# A minibinder against a cupin-domain protein from Sulfolobaceae

The target is a cupin type-2 domain-containing protein from the Sulfolobaceae, and the sequence used here may be only one domain of it.

Target sequence: MSYIDIRDLGKKRSSSEIPPDIFDLYKKIMEQKKNSRVLIKSSEIKWIEKGRQVARSAKVIDPENGFTNSIVNIGLGEIPPHGHTGKHKHTEAYIYIVKGKGHSIVNEKRYDWEAGDFLYIPPDTYHQHFNDGDESAVYLRVIPGPLIVNLMAIFASLNLNVEGMLHQAETAPEYTGPKPKVYFDELEKQ

The site is broad, taking in the helical stretches Asp24–Lys33 and Gly145–Ser157, the region from Glu163 to Ala169, the C-terminal segment around Tyr183 and Phe184, and the surface near Lys59 and Pro63. The binder is a 63-residue protein with five strands and a helix.

Starting binder: LMRIISRKEALAFAERLLKKHGFVLAQKVDYKGRTYIILTNRDNTVFLFVIGKELAEVYQVKF

The two are predicted to dock like this:
Amino acid sequence: MSYIDIRDLGKKRSSSEIPPDIFDLYKKIMEQKKNSRVLIKSSEIKWIEKGRQVARSAKVIDPENGFTNSIVNIGLGEIPPHGHTGKHKHTEAYIYIVKGKGHSIVNEKRYDWEAGDFLYIPPDTYHQHFNDGDESAVYLRVIPGPLIVNLMAIFASLNLNVEGMLHQAETAPEYTGPKPKVYFDELEKQ
Amino acid sequence: LMRIISRKEALAFAERLLKKHGFVLAQKVDYKGRTYIILTNRDNTVFLFVIGKELAEVYQVKF
């Protein structure tokens, strides 16, 4: 087995070298969170149609709404009667069915759900959600995007290569909705 | 996606993302001579800027 044992790396440091406090950046980040917005009323939730999905979505616990959340984003999805979401893959997600009945295709397997059910969406698996009912289906979605980016920042602060942590949402090739925008093209437009 | 660009270009790019592309500031921290900026938009695109004295590492991630 050829790998670097972290315990061996620690043993090679001289006693005069002060190890980096890997939690110092984390502590500074956490201190910034203490004065965050706390409550969002249901009447404040703004539903929007995203161009890559048939269903609507809303950001809830999210920087868009003035929260300083650093671990997860929380949002809602709404699927119209007999409608569906786009088909895509991304980092892992956690879904709670608030209302309705339907099914999801996750990694090519069908899973039927109803209000009160939970779904775990494994990372990097194609998935699509379908409303099989005559009323709107509503789900809560939790995504650990903030955690992943903060880990990238922490490891970058230790001069580690973080490119391997890059994770891009991808739309399935057979799905005909719009493609994600590459904003680096805007850098070149100065 | 990742780019290494000048500090000046990175700051200008972050400003354009905020002003013209619907990004909001999620987090900014100064730490040991670098500035760490996280910007996000409603399409779940996230930028991490690691801004040093002369150069910046800029990462685009999509969730």

All structures and effects described here come from computational prediction, not from measurement. Each mutant is built on, and compared with, the best design so far, called the working design. Three-letter names refer to the target unless marked as the binder's, and residues spelled out in full belong to the binder.

## The second strand and the chain ends

The first mutant combines methionine 2 to phenylalanine with glutamine 27 to leucine. Methionine 2, in the first strand, rests against target Glu163. Glutamine 27, in the second, lies on Ile29 and hydrogen-bonds to Lys33 and Asn150. With these edits applied, predicted binding is greatly reduced. Phenylalanine still meets Glu163 and leucine still meets Ile29, but leucine cannot make the amide's hydrogen bonds. That loss is a plausible cause, although the edits are not separated.

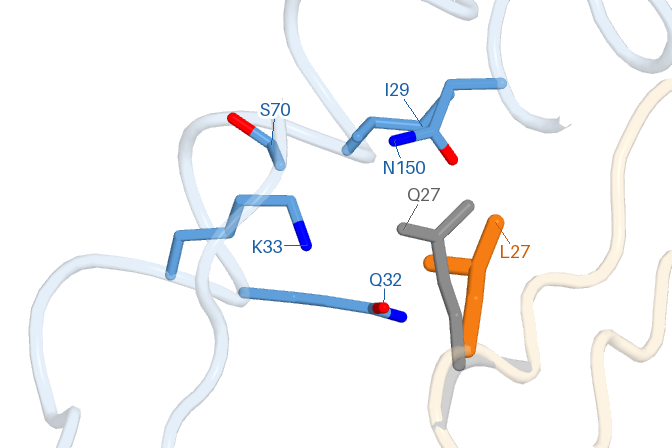
Glutamine 27 to leucine near target Ile29, Lys33 and Asn150, with the old side chain gray, the new one orange and target residues blue. Here and below, any dashes link polar atoms that lie close in one sampled model; a bond that most other predictions lack is treated as absent in the text.

The next mutant pairs glutamine 27 to isoleucine with glutamate 9 to lysine, at a helix position that only grazes Leu187. It is predicted to associate far less readily than the working design. The model cannot place it reliably, so its contacts are unknown. Losing the polar group at 27 may again matter, but so may the charge reversal at 9.

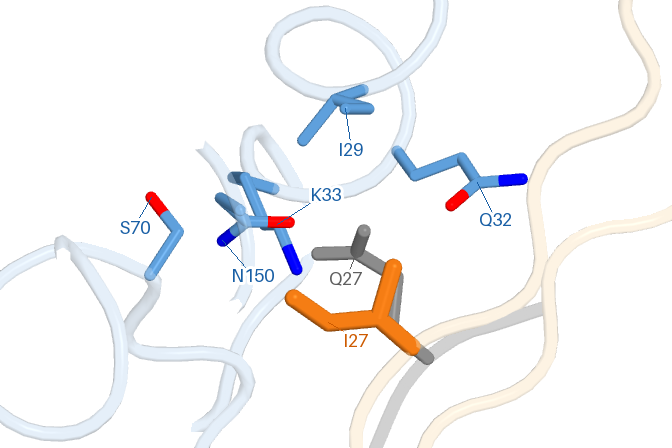
Glutamine 27 to isoleucine, laid onto the earlier design's pose, beside target Ile29, Lys33 and Asn150.

Methionine 2 to lysine comes with lysine 62 to asparagine. Lysine 62, in the fifth strand, lies along Gln168, Ala169 and Pro180 and hydrogen-bonds through its backbone. The predicted result is, in a word, better. Lysine 2 adds a salt bridge to Glu163, while asparagine 62 keeps the backbone pairing with Ala169 and the contact with Pro180. Charge complementarity probably helps, though either edit could contribute. Both enter the working design.

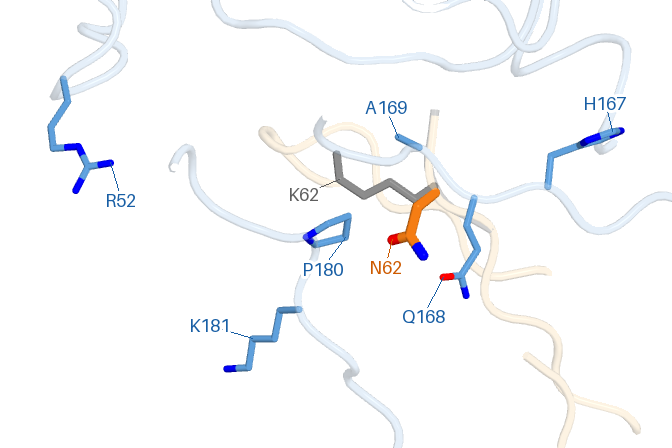
Lysine 62 to asparagine beside target Gln168, Ala169 and Pro180.

## The third strand, its loop and the C terminus

Arginine 34 to glutamine is tested with aspartate 43 to serine. The arginine, in the third strand, hydrogen-bonds to Asn159 and the backbone of Ala156, whereas the loop aspartate only brushes Tyr183. The pair is a predicted setback for binding. Neither new residue holds a stable contact with the target. The arginine had more to lose, so its removal is the likelier cause.

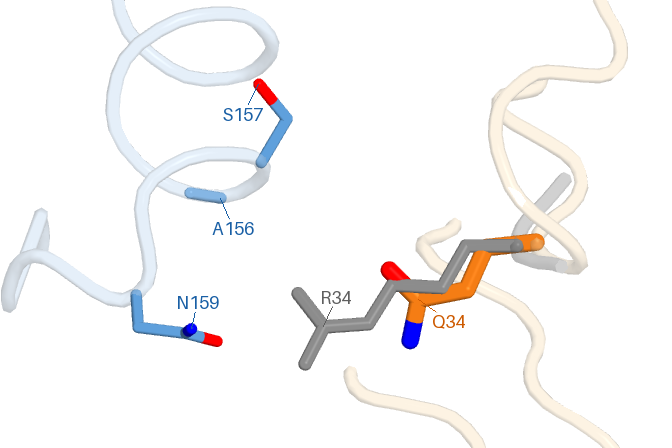
Arginine 34 to glutamine near target Ala156, Ser157 and Asn159.

Aspartate 43 to asparagine is then combined with asparagine 62 to aspartate, at the position paired with Ala169. The computed change in binding is negligible, and the working design stays. Asparagine 43 makes a backbone hydrogen bond to Arg52, and aspartate 62 pairs its backbone with His167 instead. These bonds use the binder's main chain, which may explain the tolerance.

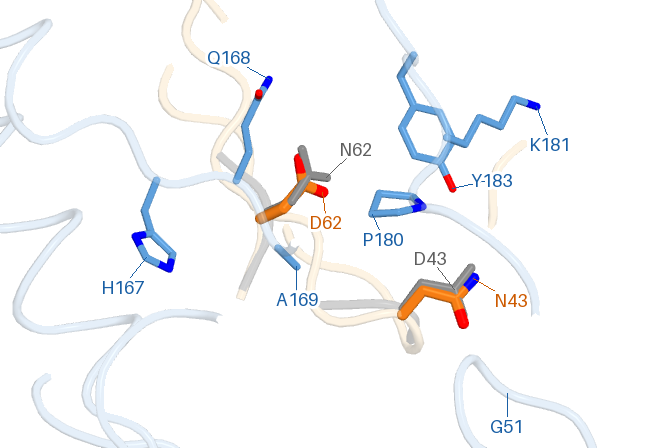
Asparagine 62 to aspartate and aspartate 43 to asparagine, with target His167, Ala169 and Tyr183 among the residues drawn.

Another mutant carries glutamine 27 to histidine and phenylalanine 63 to tryptophan. The C-terminal phenylalanine sits against Thr91, Gly145, Ile148 and Val149. The binder's modelled grip is greatly loosened. Histidine hydrogen-bonds to Gln32 in place of Lys33 and Asn150, and tryptophan keeps the same neighbours as phenylalanine. The larger ring may fit poorly, but every replacement of glutamine 27 has accompanied a large decline, which points toward its particular hydrogen bonds.

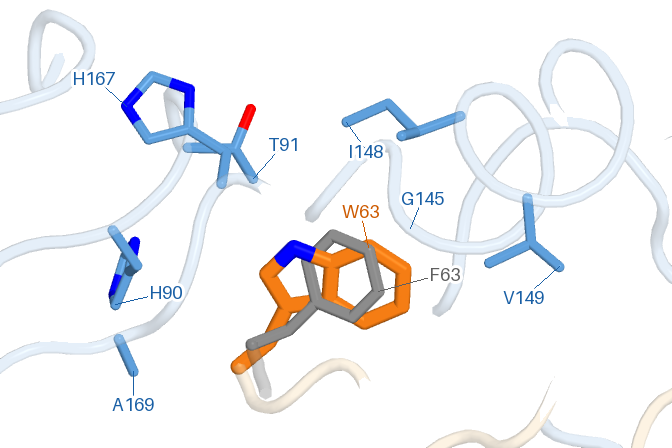
Phenylalanine 63 to tryptophan among target Thr91, Gly145, Ile148 and Val149.

## The face of the sheet

Leucine 1 to methionine, asparagine 44 to aspartate and valine 61 to asparagine are made together. Leucine 1 covers Val182 and Phe184, asparagine 44 in the fourth strand hydrogen-bonds to Lys59, and valine 61 in the fifth touches Met152. With these edits, binding is predicted to be enhanced. Methionine keeps the leucine's contacts, and asparagine 61 hydrogen-bonds to the backbone of His167. Aspartate 44 forms salt bridges with Lys59 and Arg141, despite the like charge of target Asp62 nearby. The new polar pairings are a likely source of the gain, and all three edits are carried forward.

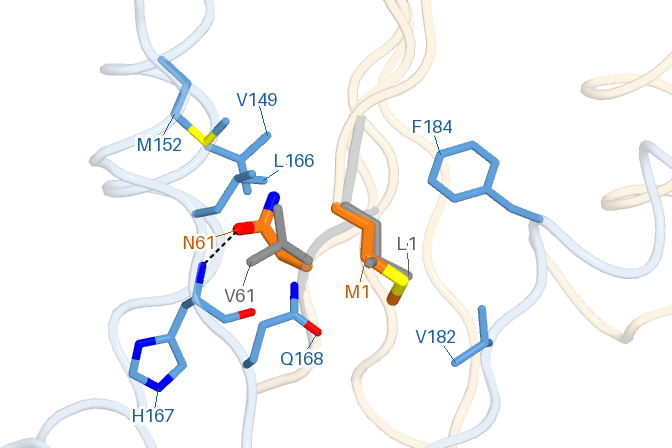
Leucine 1 to methionine and valine 61 to asparagine, with target Met152, His167, Val182 and Phe184.

Isoleucine 38 to threonine and valine 46 to serine alter residues in the third and fourth strands that both press on Val149. This mutant is predicted to associate more readily than the working design. Threonine keeps that contact and serine nearly loses it, while the binder's Leu48 now reaches Val149 and its Asp44 reaches Ile143. Smaller side chains may let the sheet settle against the target. Both edits are kept.

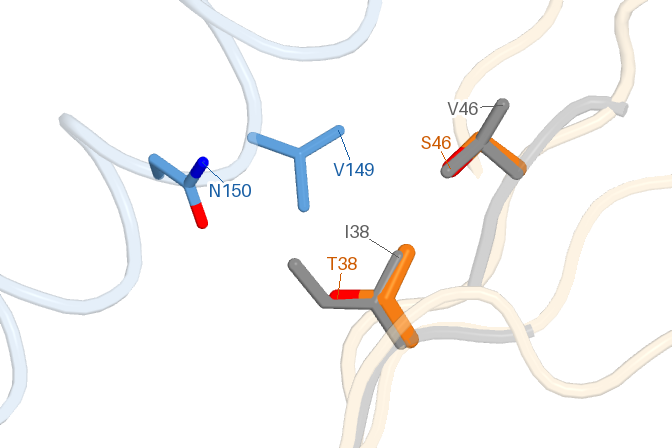
Isoleucine 38 to threonine and valine 46 to serine beside target Val149 and Asn150.

Valine 58 to isoleucine is paired with phenylalanine 63 to isoleucine. The valine, in the fifth strand, lies on Phe184, and the phenylalanine now touches His167 as well as its earlier partners. The prediction comes out worse. Isoleucine 58 stays on Phe184. Isoleucine 63 gains a backbone bond with Thr91 but no longer reaches Ile148, Val149 or His167, suggesting that it underfills the space the ring occupied.

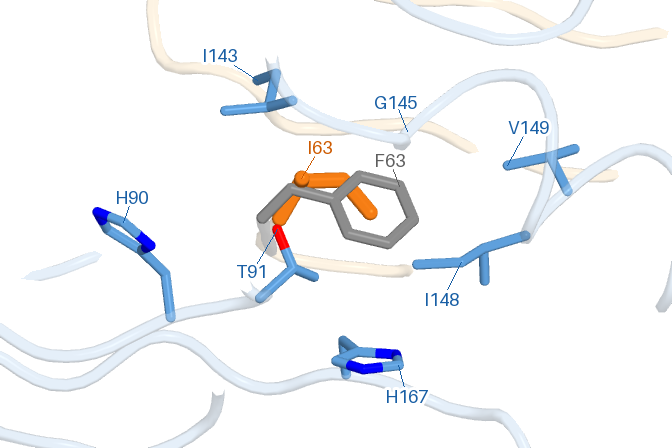
Phenylalanine 63 to isoleucine near target Thr91, Ile148, Val149 and His167.

## The helix and the interface margins

Arginine 16 to methionine changes a helix residue that skims Glu186 and Gln190, and the accompanying valine 24 to lysine changes a second-strand residue on Pro63. Together they are predicted to be neutral for binding and are not adopted. Methionine lies more fully on Glu186 and Gln190, and lysine still meets Pro63, presumably through its aliphatic stem.

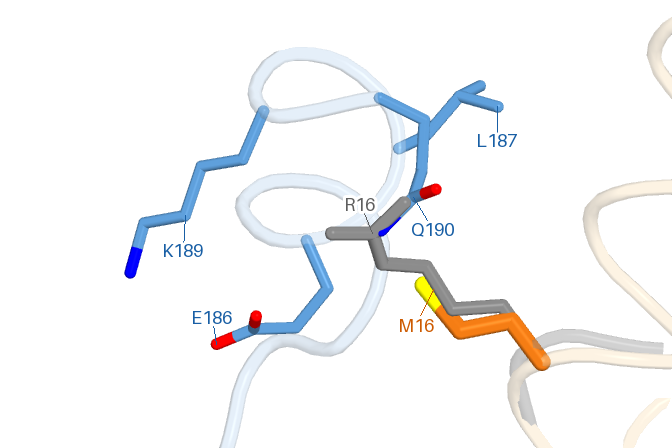
Arginine 16 to methionine beside target Glu186 and Gln190.

Glutamate 9 to glutamine, at the fringe of Leu187 and Gln190, is combined with arginine 34 to lysine, facing Ala156 and Asn159. No appreciable change in binding is computed, and the working design stands. Glutamine makes no lasting contact, and lysine only grazes Asn159. Because the arginine's hydrogen bonds disappear without evident cost, positive charge may be what matters at 34.

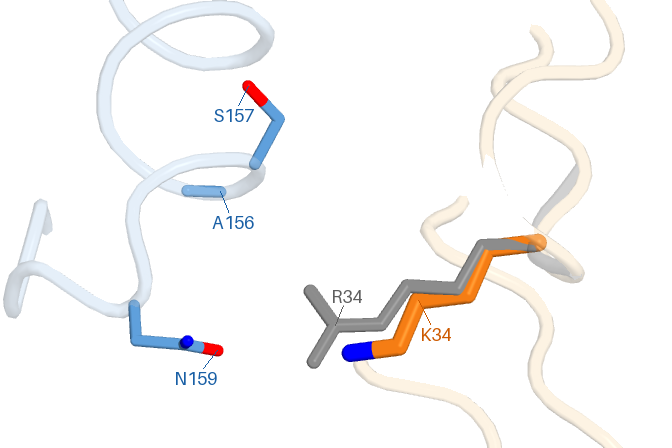
Arginine 34 to lysine near target Ala156, Ser157 and Asn159.

Phenylalanine 23 to glutamine and arginine 42 to glutamate both fall in loops. The phenylalanine rests on Tyr183, while the arginine lies on Ile48, bonds through its backbone to Lys59 and forms a salt bridge with Glu64. The predicted grip on the target weakens. Glutamine scarcely reaches Tyr183. Glutamate keeps Ile48 and makes a backbone bond to Glu64, but loses the salt bridge. Both the lost ring and an acid placed beside an acid could be responsible.

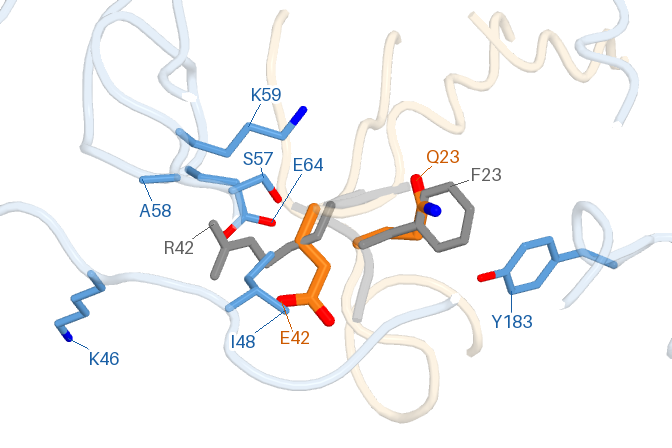
Arginine 42 to glutamate and phenylalanine 23 to glutamine, with target Ile48, Lys59, Glu64 and Tyr183.

Leucine 25 to phenylalanine, in the second strand at the edge of Pro63, accompanies arginine 34 to methionine, opposite Ala156 and Asn159. With both applied, binding is expected to fall. Phenylalanine remains marginal and methionine finds no steady partner, suggesting that length without charge is insufficient at 34.

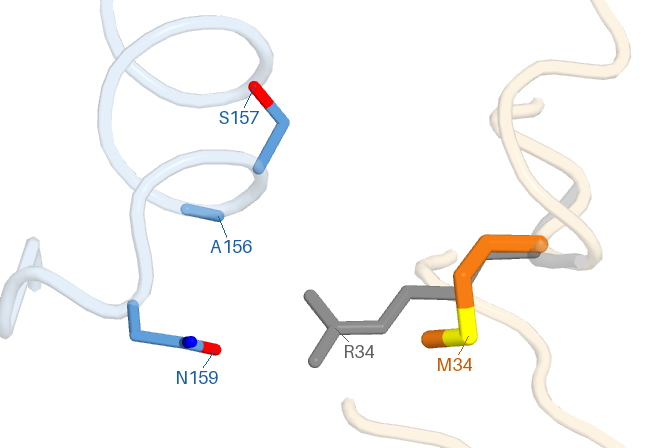
Arginine 34 to methionine near target Ala156, Ser157 and Asn159.

Arginine 16 to leucine, leucine 17 to valine and tyrosine 59 to phenylalanine come together. In the helix, arginine 16 is peripheral and leucine 17 contacts Tyr183. Tyrosine 59, in the fifth strand, lies on Met152, Val162 and Leu166. This mutant is predicted to associate far less readily. No dependable pose emerges, so contacts cannot explain the result. Valine's weak helix propensity and the missing tyrosine hydroxyl are both candidates.

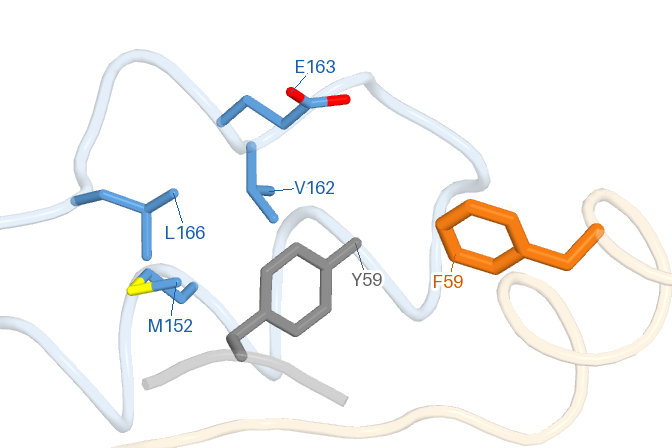
Tyrosine 59 to phenylalanine, laid onto the earlier design's pose, beside target Met152, Val162 and Leu166.

Phenylalanine 23 to methionine, over Tyr183, is combined with arginine 34 to leucine, opposite Ala156 and Asn159. Predicted binding is worse. Methionine preserves the Tyr183 contact, whereas leucine makes no persistent one. Every mutant with an uncharged residue at 34 declines, which supports a role for the charge, although each also carries another edit.

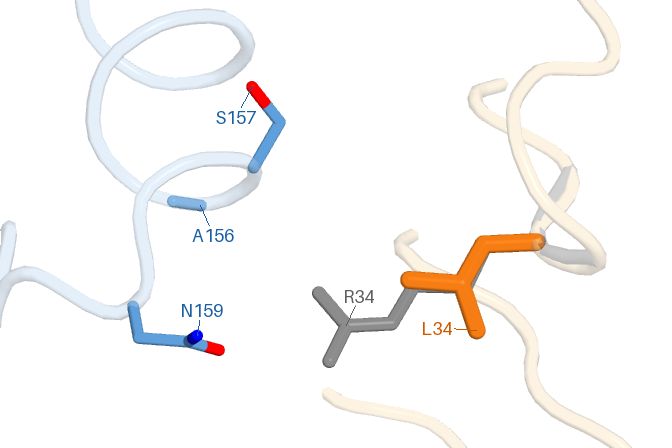
Arginine 34 to leucine near target Ala156, Ser157 and Asn159.

## The interface as a whole

The best design carries the binder's new Met1, Lys2, Thr38, Asp44, Ser46, Asn61 and Asn62. Its predicted binding is far better than the starting binder's, and its interface is modelled with confidence.

Final binder: MKRIISRKEALAFAERLLKKHGFVLAQKVDYKGRTYITLTNRDDTSFLFVIGKELAEVYQNNF

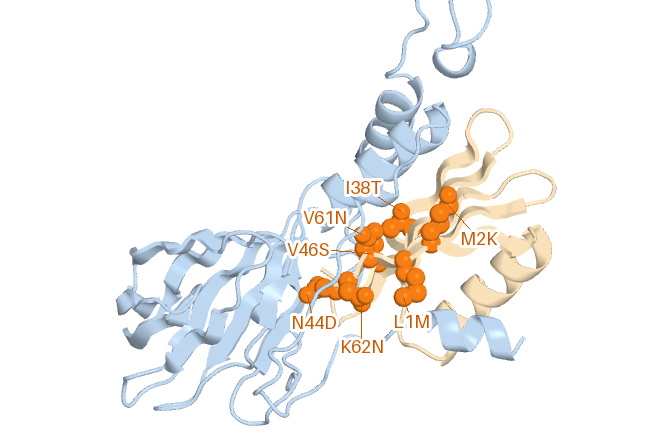
The final complex, with the target pale blue, the binder pale orange and side chains that differ from the start as orange spheres.

Since no edit was tested alone, each preference is an inference. The predictions favor matched charges: lysine 2 at target Glu163, arginine 42 at Glu64, aspartate 44 at Lys59 and Arg141, and arginine or lysine at 34 near Asn159. They also favor glutamine 27 at Lys33 and Asn150, asparagine 61 at the His167 backbone, and small polar residues at 38 and 46 over Val149.

Nonpolar packing supplies much of the rest. Phenylalanine 63 fits against Ile148 and Val149, tyrosine 59 covers Met152 and Leu166, and phenylalanines 13, 23 and 47 and leucine 17 gather around Tyr183. Positions 9, 16, 24, 43 and 62 appear to tolerate some variation. The predictions argue against replacing glutamine 27, removing the charge at 34, reversing it at 42, resizing the side chain at 63, or changing 16, 17 and 59 together.